Nanobody design against ARAD1C25916p

The target was ARAD1C25916p from Saccharomycetales, possibly a single domain of that protein.

Target sequence: MTNDLQYQFSVTVPFETSRQANIALKSLDPDPELKPDQLNKVLSVKGNDLCATFSAVTDRTLRVGVNSFFDNLNLVVECMDQLDTVRG

Starting nanobody, numbered sequentially along the chain: QVQLQESGGGLVQPGGSLRLSCAASGSIFSAYNMGWYRQPPGKQREWVATILSTGVAAYADSVKGRFAISRDNAKNTVYLQMNDLKPEDTAVYYCNAFNKASESWGQGTQVTVSS

Structure prediction before any mutation:
Amino acid sequence: MTNDLQYQFSVTVPFETSRQANIALKSLDPDPELKPDQLNKVLSVKGNDLCATFSAVTDRTLRVGVNSFFDNLNLVVECMDQLDTVRG
Amino acid sequence: QVQLQESGGGLVQPGGSLRLSCAASGSIFSAYNMGWYRQPPGKQREWVATILSTGVAAYADSVKGRFAISRDNAKNTVYLQMNDLKPEDTAVYYCNAFNKASESWGQGTQVTVSS
Repeated sequence: MTNDLQYQFSVTVPFETSRQANIALKSLDPDPELKPDQLNKVLSVKGNDLCATFSAVTDRTLRVGVNSFFDNLNLVVECMDQLDTVRG
Repeated sequence: QVQLQESGGGLVQPGGSLRLSCAASGSIFSAYNMGWYRQPPGKQREWVATILSTGVAAYADSVKGRFAISRDNAKNTVYLQMNDLKPEDTAVYYCNAFNKASESWGQGTQVTVSS
């Protein structure tokens, strides 16, 4: 039941351009094999901002998902920094 | 494992400011993402802010525009600058460090906002 996803987290991550935000969205898009009755993750772009919303059945499930998101975001940002120096 | 120690908490009037510090030891600080969580009296712990190892910062909506997270890798320290404090910001504030392999927490520092 959707009411069982009582642990919620939302974050807005600003980028310098909408292109960067959309690249991040494509890189961080959820795995389609996720179990939506245990963890729901929604990503979108608004302007230059990547918006992420998480809902989970337990605090532990939420925190694992959020930490994974931040680790993956870190890798995406590192890749963008290298691409910026190449201007490609 | 990284070990974390918070400081800078205290009693402040509404509208005031505090700067929290969290000193890290025991591991390579620059490889960790760092964050702040808080636990208000009688409530669940809630996320406040995160700063990635790359320097990217993110904030909860309730503190956006009022709080600023920063890190100093040379001093192995993360900071939370808290401005325009409100009674609802009253909580124990916890420093957090994580990567793919591990997660560590500090013991917490009390922030009380009261007239």

All structures and outcomes here were computed predictions, and none was measured in an assay.

The first candidate swapped L to F at position 52 in CDR2 and F to L at position 98 in CDR3. It was predicted to bind worse than the starting design, which remained the reference. Binder L52 had rested against target F70, L73 and N74, and binder F98 against target N67 and F70. Both swaps kept hydrophobic character, so shape may have mattered, but the variant could not be placed reliably.

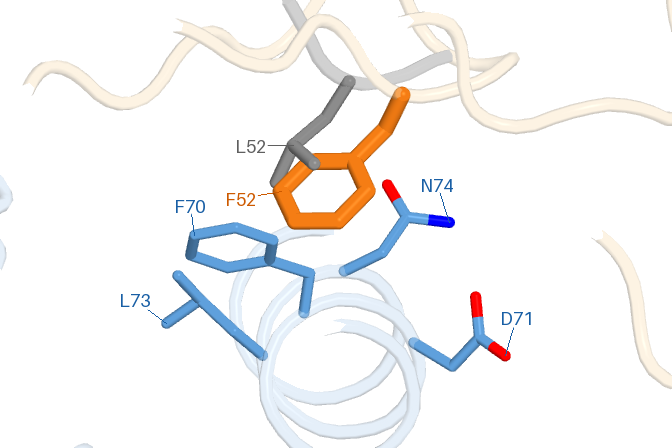
L to F at binder position 52 near target F70, D71, L73 and N74, with the old side chain gray, the new one orange and target residues blue. Each close-up shows one of several predicted models, with close polar atoms joined by dashes; the description keeps to bonds found in a majority of the models.

Next came S to G at position 53 in CDR2 and F to W at position 98. Benchmarked against the reference, this candidate ranked lower for predicted binding and was dropped. Glycine removed the side chain of a residue that had hydrogen-bonded to target N74, while tryptophan needed more room beside target N67 and F70. With the pose uncertain, neither swap could be singled out.

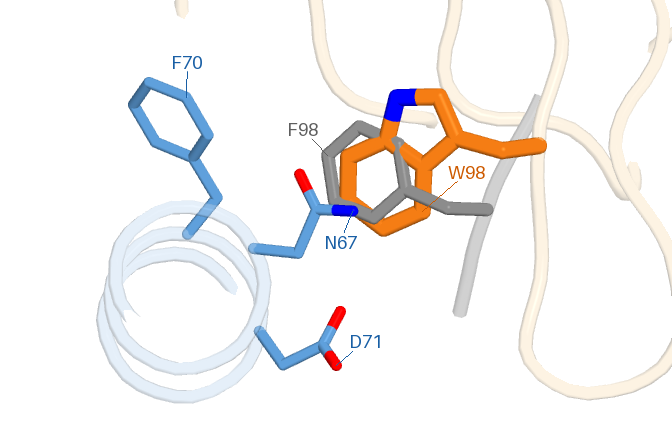
F to W at binder position 98, with target N67, F70 and D71.

With N to E at position 33 in CDR1 and L to Y at position 52, computed affinity declined sharply, and the reference stood. Binder N33 had hydrogen-bonded to target D71, an acid likely to repel glutamate. Tyrosine brought bulk and a hydroxyl to the largely nonpolar site at target F70 and L73. No dependable pose emerged to test either explanation.

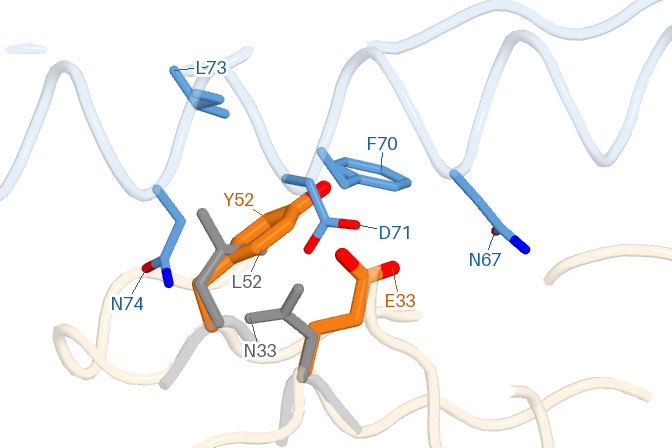
The swaps at binder positions 33 and 52, overlaid on the earlier pose, with target N67, F70, D71, L73 and N74.

For S to I at position 53 with N to R at position 99 in CDR3, the predicted verdict was neutral for binding. Isoleucine leaned against target N74 where serine had made a hydrogen bond, and arginine, like the asparagine before it, only grazed target D71. Elsewhere, binder R45 lost its salt bridge to target D59, and binder W47 and V56 lost touch with target V11 and V77, respectively. Neither swap was kept.

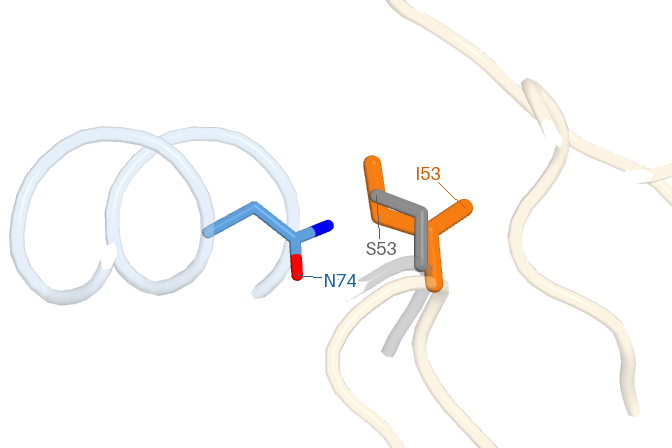
S to I at binder position 53, with target N74.

Introduced together, S to I at position 53 and V to L at position 56 in CDR2 were a predicted improvement, and this candidate became the reference. Binder I53 made a backbone hydrogen bond to target N74, so serine's hydroxyl appeared dispensable. Binder V56 had touched V77 on the target's helix, whereas the longer leucine reached V13 on a strand. That hydrophobic reach may have helped, though neither swap was tested alone.

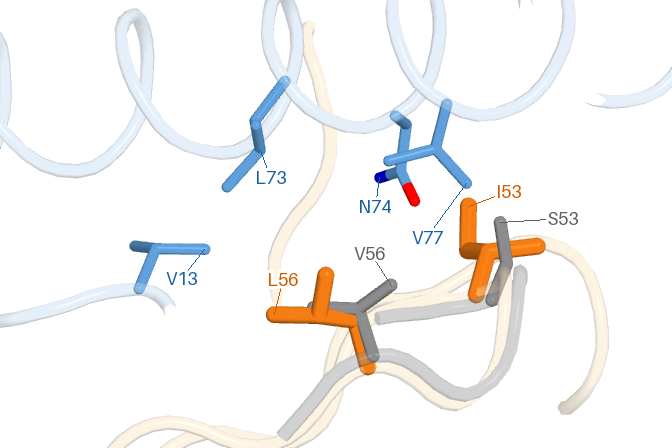
S to I at binder position 53 and V to L at 56, with target V13, L73, N74 and V77.

The sequence containing only T to A at position 54 in CDR2 was predicted to bind far more loosely and was set aside. Threonine had hydrogen-bonded to target N74 through both backbone and side chain, and had lain against N74 and V77. Losing its hydroxyl and some bulk plausibly mattered in this background, but the model found no trustworthy pose.

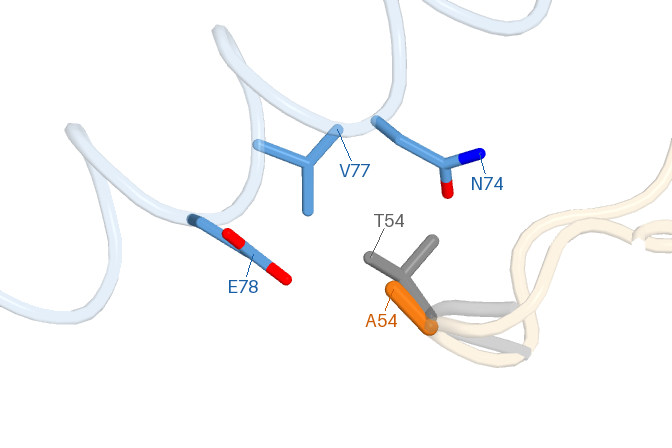
T to A at binder position 54, overlaid on the earlier pose, with target N74, V77 and E78.

The candidate with A to L at position 58 in CDR2 probably bound better, by the model's estimate, and became the reference. Alanine had hardly reached target V11 and F70. Leucine settled against V11, V13 and F70, bridging the target's strand and helix, while binder L56 gave up its contact with V13. This lone swap suggested that the hydrophobic patch had been underfilled.

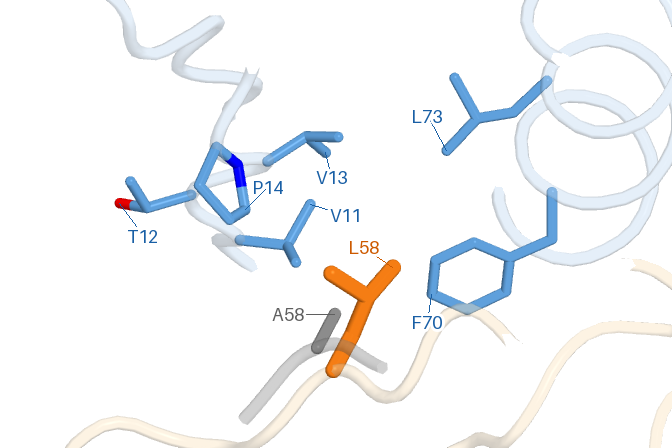
A to L at binder position 58, with target V11, T12, V13, P14, F70 and L73.

Swapping L to K at position 52 and N to D at position 99 gave a candidate that ranked far below the reference for predicted binding. Lysine put a charge where leucine had covered target F70, L73 and N74, and aspartate put an acid at a position that had skirted target D71. Either could have been costly, but the pose was too uncertain to tell. Both were discarded.

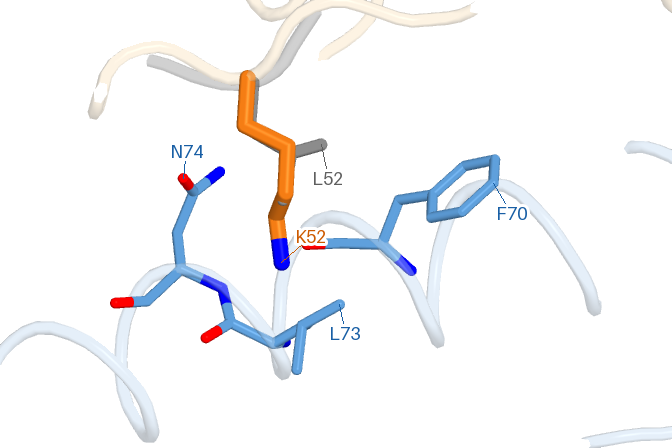
L to K at binder position 52, overlaid on the earlier pose, with target F70, L73 and N74.

In silico, N to D at position 33 with K to I at position 100 in CDR3 lowered affinity steeply, leaving the reference unchanged. Binder N33 had hydrogen-bonded to target D71 and N74, and binder K100 had lain along D71. The swaps added a negative charge and removed a positive one beside the same target acid. That made electrostatics a plausible cause, although no reliable pose was obtained.

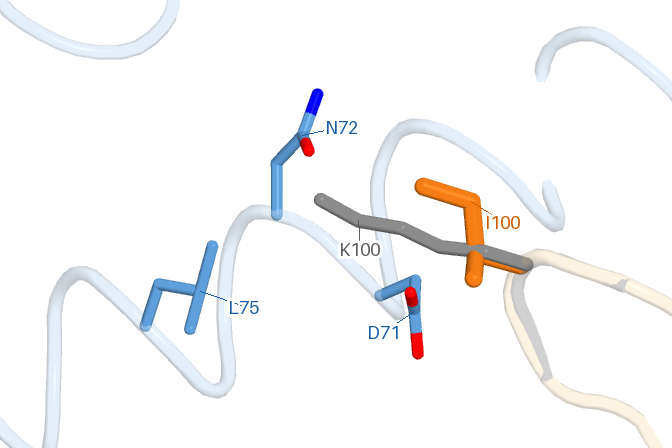
K to I at binder position 100, overlaid on the earlier pose, with target D71, N72 and L75.

The verdict on N to E at position 33 with I to H at position 53 was destabilizing for predicted binding, and neither was kept. Glutamate retained the hydrogen bond to target N74, but the bond to target D71 gave way to a close approach of like charges. Histidine replaced isoleucine's backbone bond with hydrogen bonds to target N74 and E78 and also leaned on N74. The repulsion may have outweighed those additions.

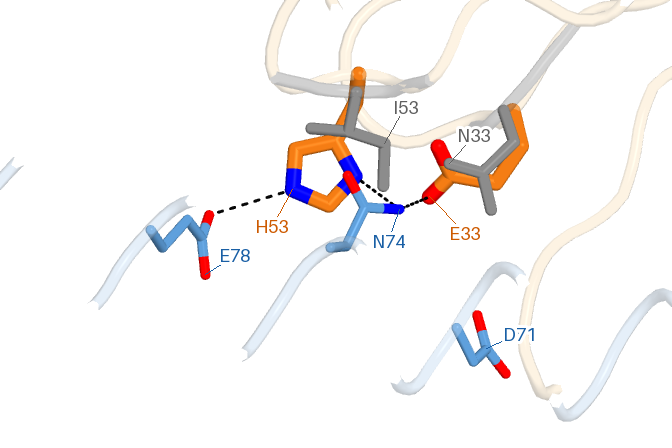
N to E at binder position 33 and I to H at 53, with target D71, N74 and E78.

Combined, T to A at position 54 and L to F at position 58 were an improvement for modelled binding and gave the new reference. Alanine kept only the backbone hydrogen bond to target N74. Phenylalanine held leucine's contacts with target V11, V13 and F70 and added L73. In the binder framework, Y37 gained contact with target R63 and W47 lost target V11. Alanine had fared badly earlier, so its effect seemed to depend on context, perhaps on position 58 being filled.

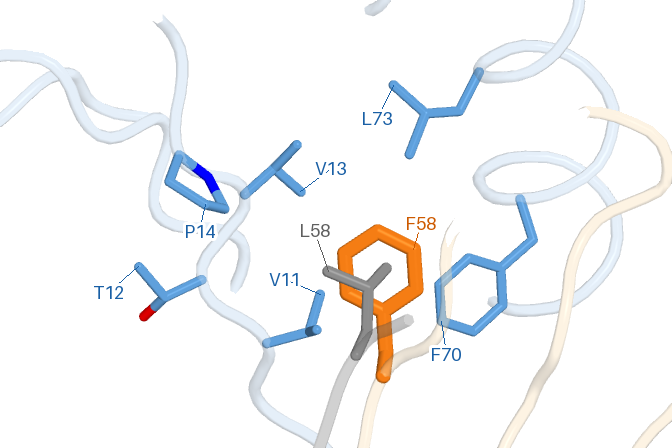
L to F at binder position 58, with target V11, T12, V13, P14, F70 and L73.

The sequence with T to V at position 50 in CDR2 and L to Y at position 56 was predicted to bind more loosely and was not adopted. Valine touched target F70 as threonine had. Tyrosine kept leucine's contact with target V77, left G88 and hydrogen-bonded to target D81. Binder F58 gained target P14 but lost F70, so a shift away from that central ring may have cancelled the benefit of new contacts.

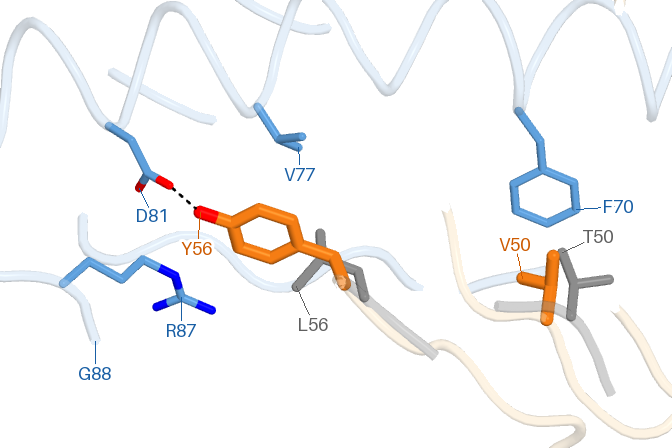
T to V at binder position 50 and L to Y at 56, with target F70, V77, D81, R87 and G88.

The candidate with F to H at position 98 and K to M at position 100 probably bound worse, according to the model, and the reference stayed. Histidine remained against target N67 and hydrogen-bonded to D71, but left F70. Methionine lay along target D71, N72 and L75, without lysine's charge, its backbone bond to D71 or its hydrogen bond to N72. Nonpolar contact may have been a poor substitute on this polar stretch of helix.

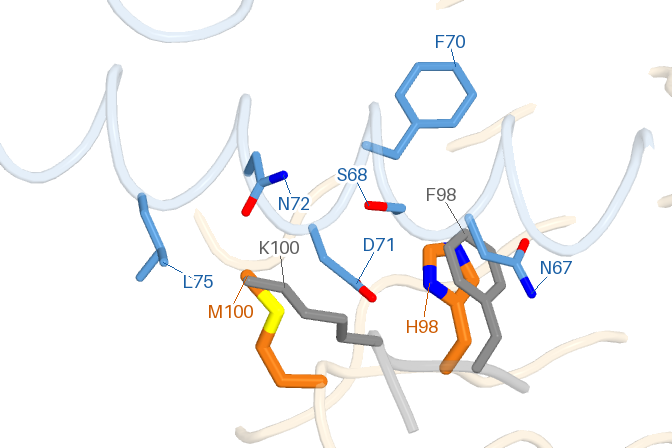
F to H at binder position 98 and K to M at 100, with target N67, S68, F70, D71, N72 and L75.

Against the reference, N to R at position 33 with F to Q at position 98 ranked far lower for computed binding and was dropped. In place of asparagine's hydrogen bonds, arginine formed a salt bridge with target D71, bonded to the backbone of N67 and lay against F70. However, binder positions 50, 52 and 98 all lost F70, with glutamine touching only N67. The salt bridge apparently could not make up for that disrupted packing.

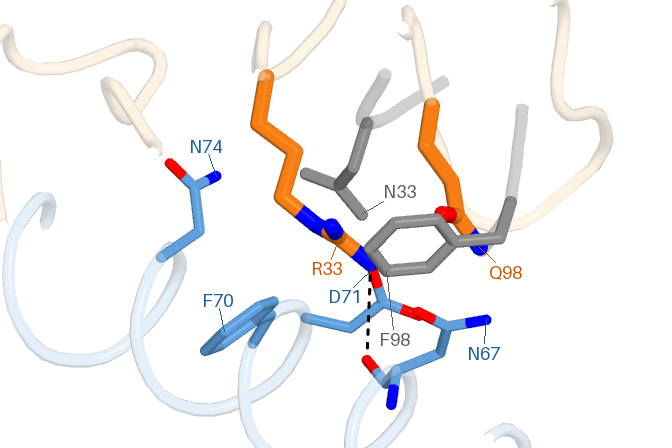
N to R at binder position 33 and F to Q at 98, with target N67, F70, D71 and N74.

Computed affinity fell far below the reference with T to S at position 50 and F to V at position 58, and neither was kept. Serine still touched target F70. Valine retained target V11 and F70 but no longer reached V13 or L73, probably leaving the patch underfilled. Binder Y37 also lost target R63, and binder K100 its hydrogen bond to target N72.

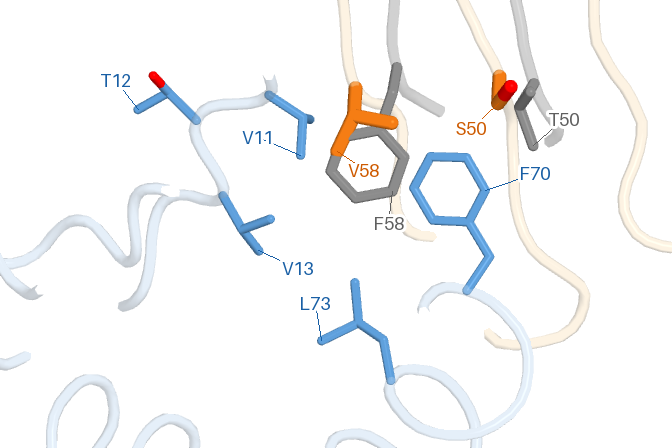
T to S at binder position 50 and F to V at 58, with target V11, T12, V13, F70 and L73.

For F to L at position 58 with F to H at position 98, the computed verdict was neutral, so the reference stood. Leucine covered target V11, V13 and F70 but not L73, and histidine this time kept both N67 and F70. Binder W47 gained target V11 and F70, perhaps offsetting contacts lost by binder N33, Y37 and K100. Binder A54 was thus tolerated without F58, and histidine at 98 was not always harmful.

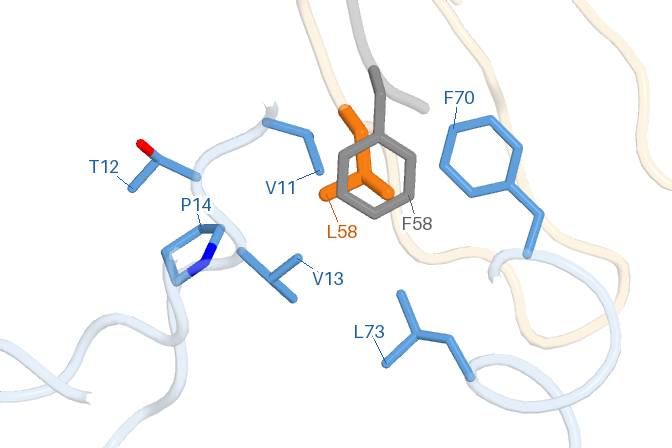
F to L at binder position 58, with target V11, T12, V13, P14, F70 and L73.

Introduced together, I to L at position 53 and F to M at position 58 were a predicted setback and were left out. Leucine kept the backbone bond to target N74, and methionine reached the same target residues as phenylalanine. Binder N33 lost its bond to target N74 and binder Y37 lost target R63, but both losses had also occurred in the preceding neutral candidate. The contacts did not explain the decline.

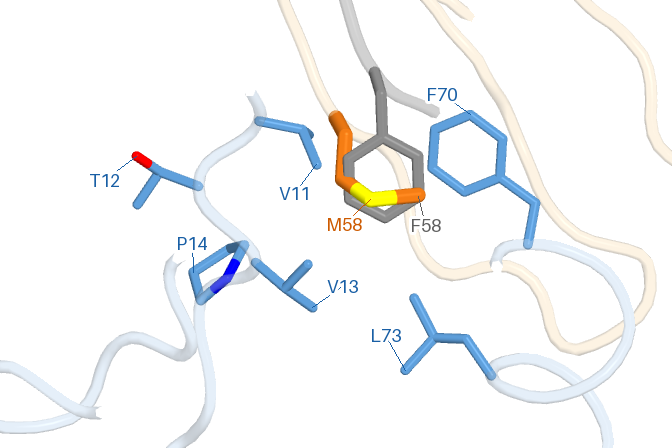
F to M at binder position 58, with target V11, T12, V13, P14, F70 and L73.

The sequence containing T to E at position 50 and L to P at position 52 was predicted to bind far more loosely and was discarded. Both original residues had rested on target F70, with leucine also meeting L73 and N74. Glutamate brought a charge to that nonpolar surface, and proline may have distorted CDR2, though no credible pose was available to check.

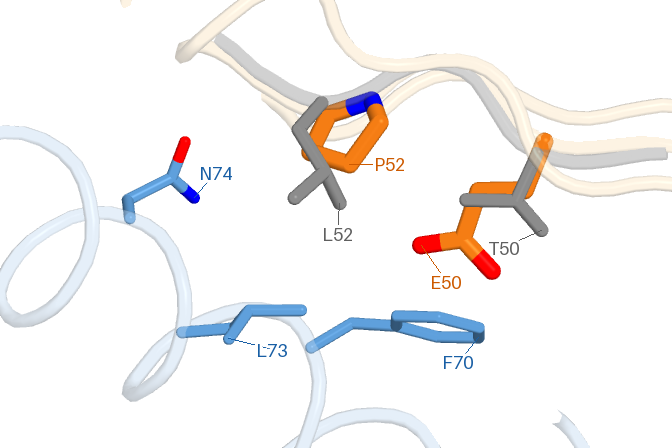
T to E at binder position 50 and L to P at 52, overlaid on the earlier pose, with target F70, L73 and N74.

The best design overall carried I53, A54, L56 and F58, all in CDR2. It ranked far above the start for predicted binding, with a confidently modelled interface.

Final sequence: QVQLQESGGGLVQPGGSLRLSCAASGSIFSAYNMGWYRQPPGKQREWVATILIAGLAFYADSVKGRFAISRDNAKNTVYLQMNDLKPEDTAVYYCNAFNKASESWGQGTQVTVSS

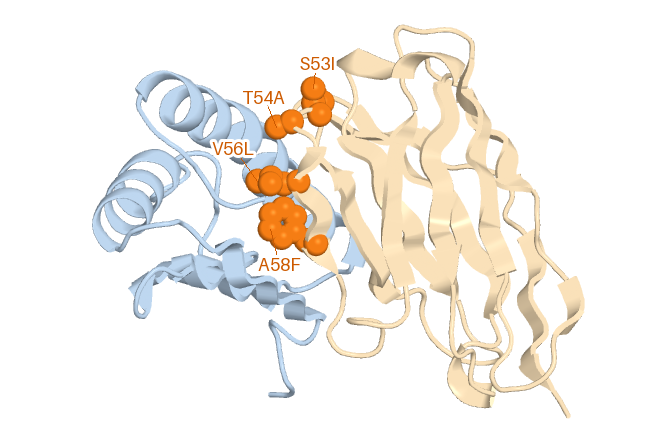
The final complex, with the target pale blue, the binder pale orange and side chains that differ from the start as orange spheres.

The predictions favored close hydrophobic coverage of target F70 and the adjoining V11, V13 and L73. At binder position 58 that meant leucine or phenylalanine, while designs with alanine, valine or methionine did less well. Binder T50, L52 and F98 completed the cover of F70. Every candidate that replaced T50 or L52 lost ground, though always alongside another swap, and only histidine at 98 appeared in a candidate that matched its reference. Binder L56 supplied a nonpolar side chain for target V77.

Around that core, the models favored neutral N33 for hydrogen bonds to target D71 and N74, and K100 beside target D71 and N72. Binder I53 and A54 held N74 through backbone bonds, although alanine was tolerated only in designs with a larger residue at 58. Untested contacts came from binder E103, Y37 and W105 at target R63, and from binder Q44 and W47 at target Y7 and F9. The predictions argued against acids near target D71, charges in the hydrophobic patch, and new polar bonds gained at the expense of packing around target F70.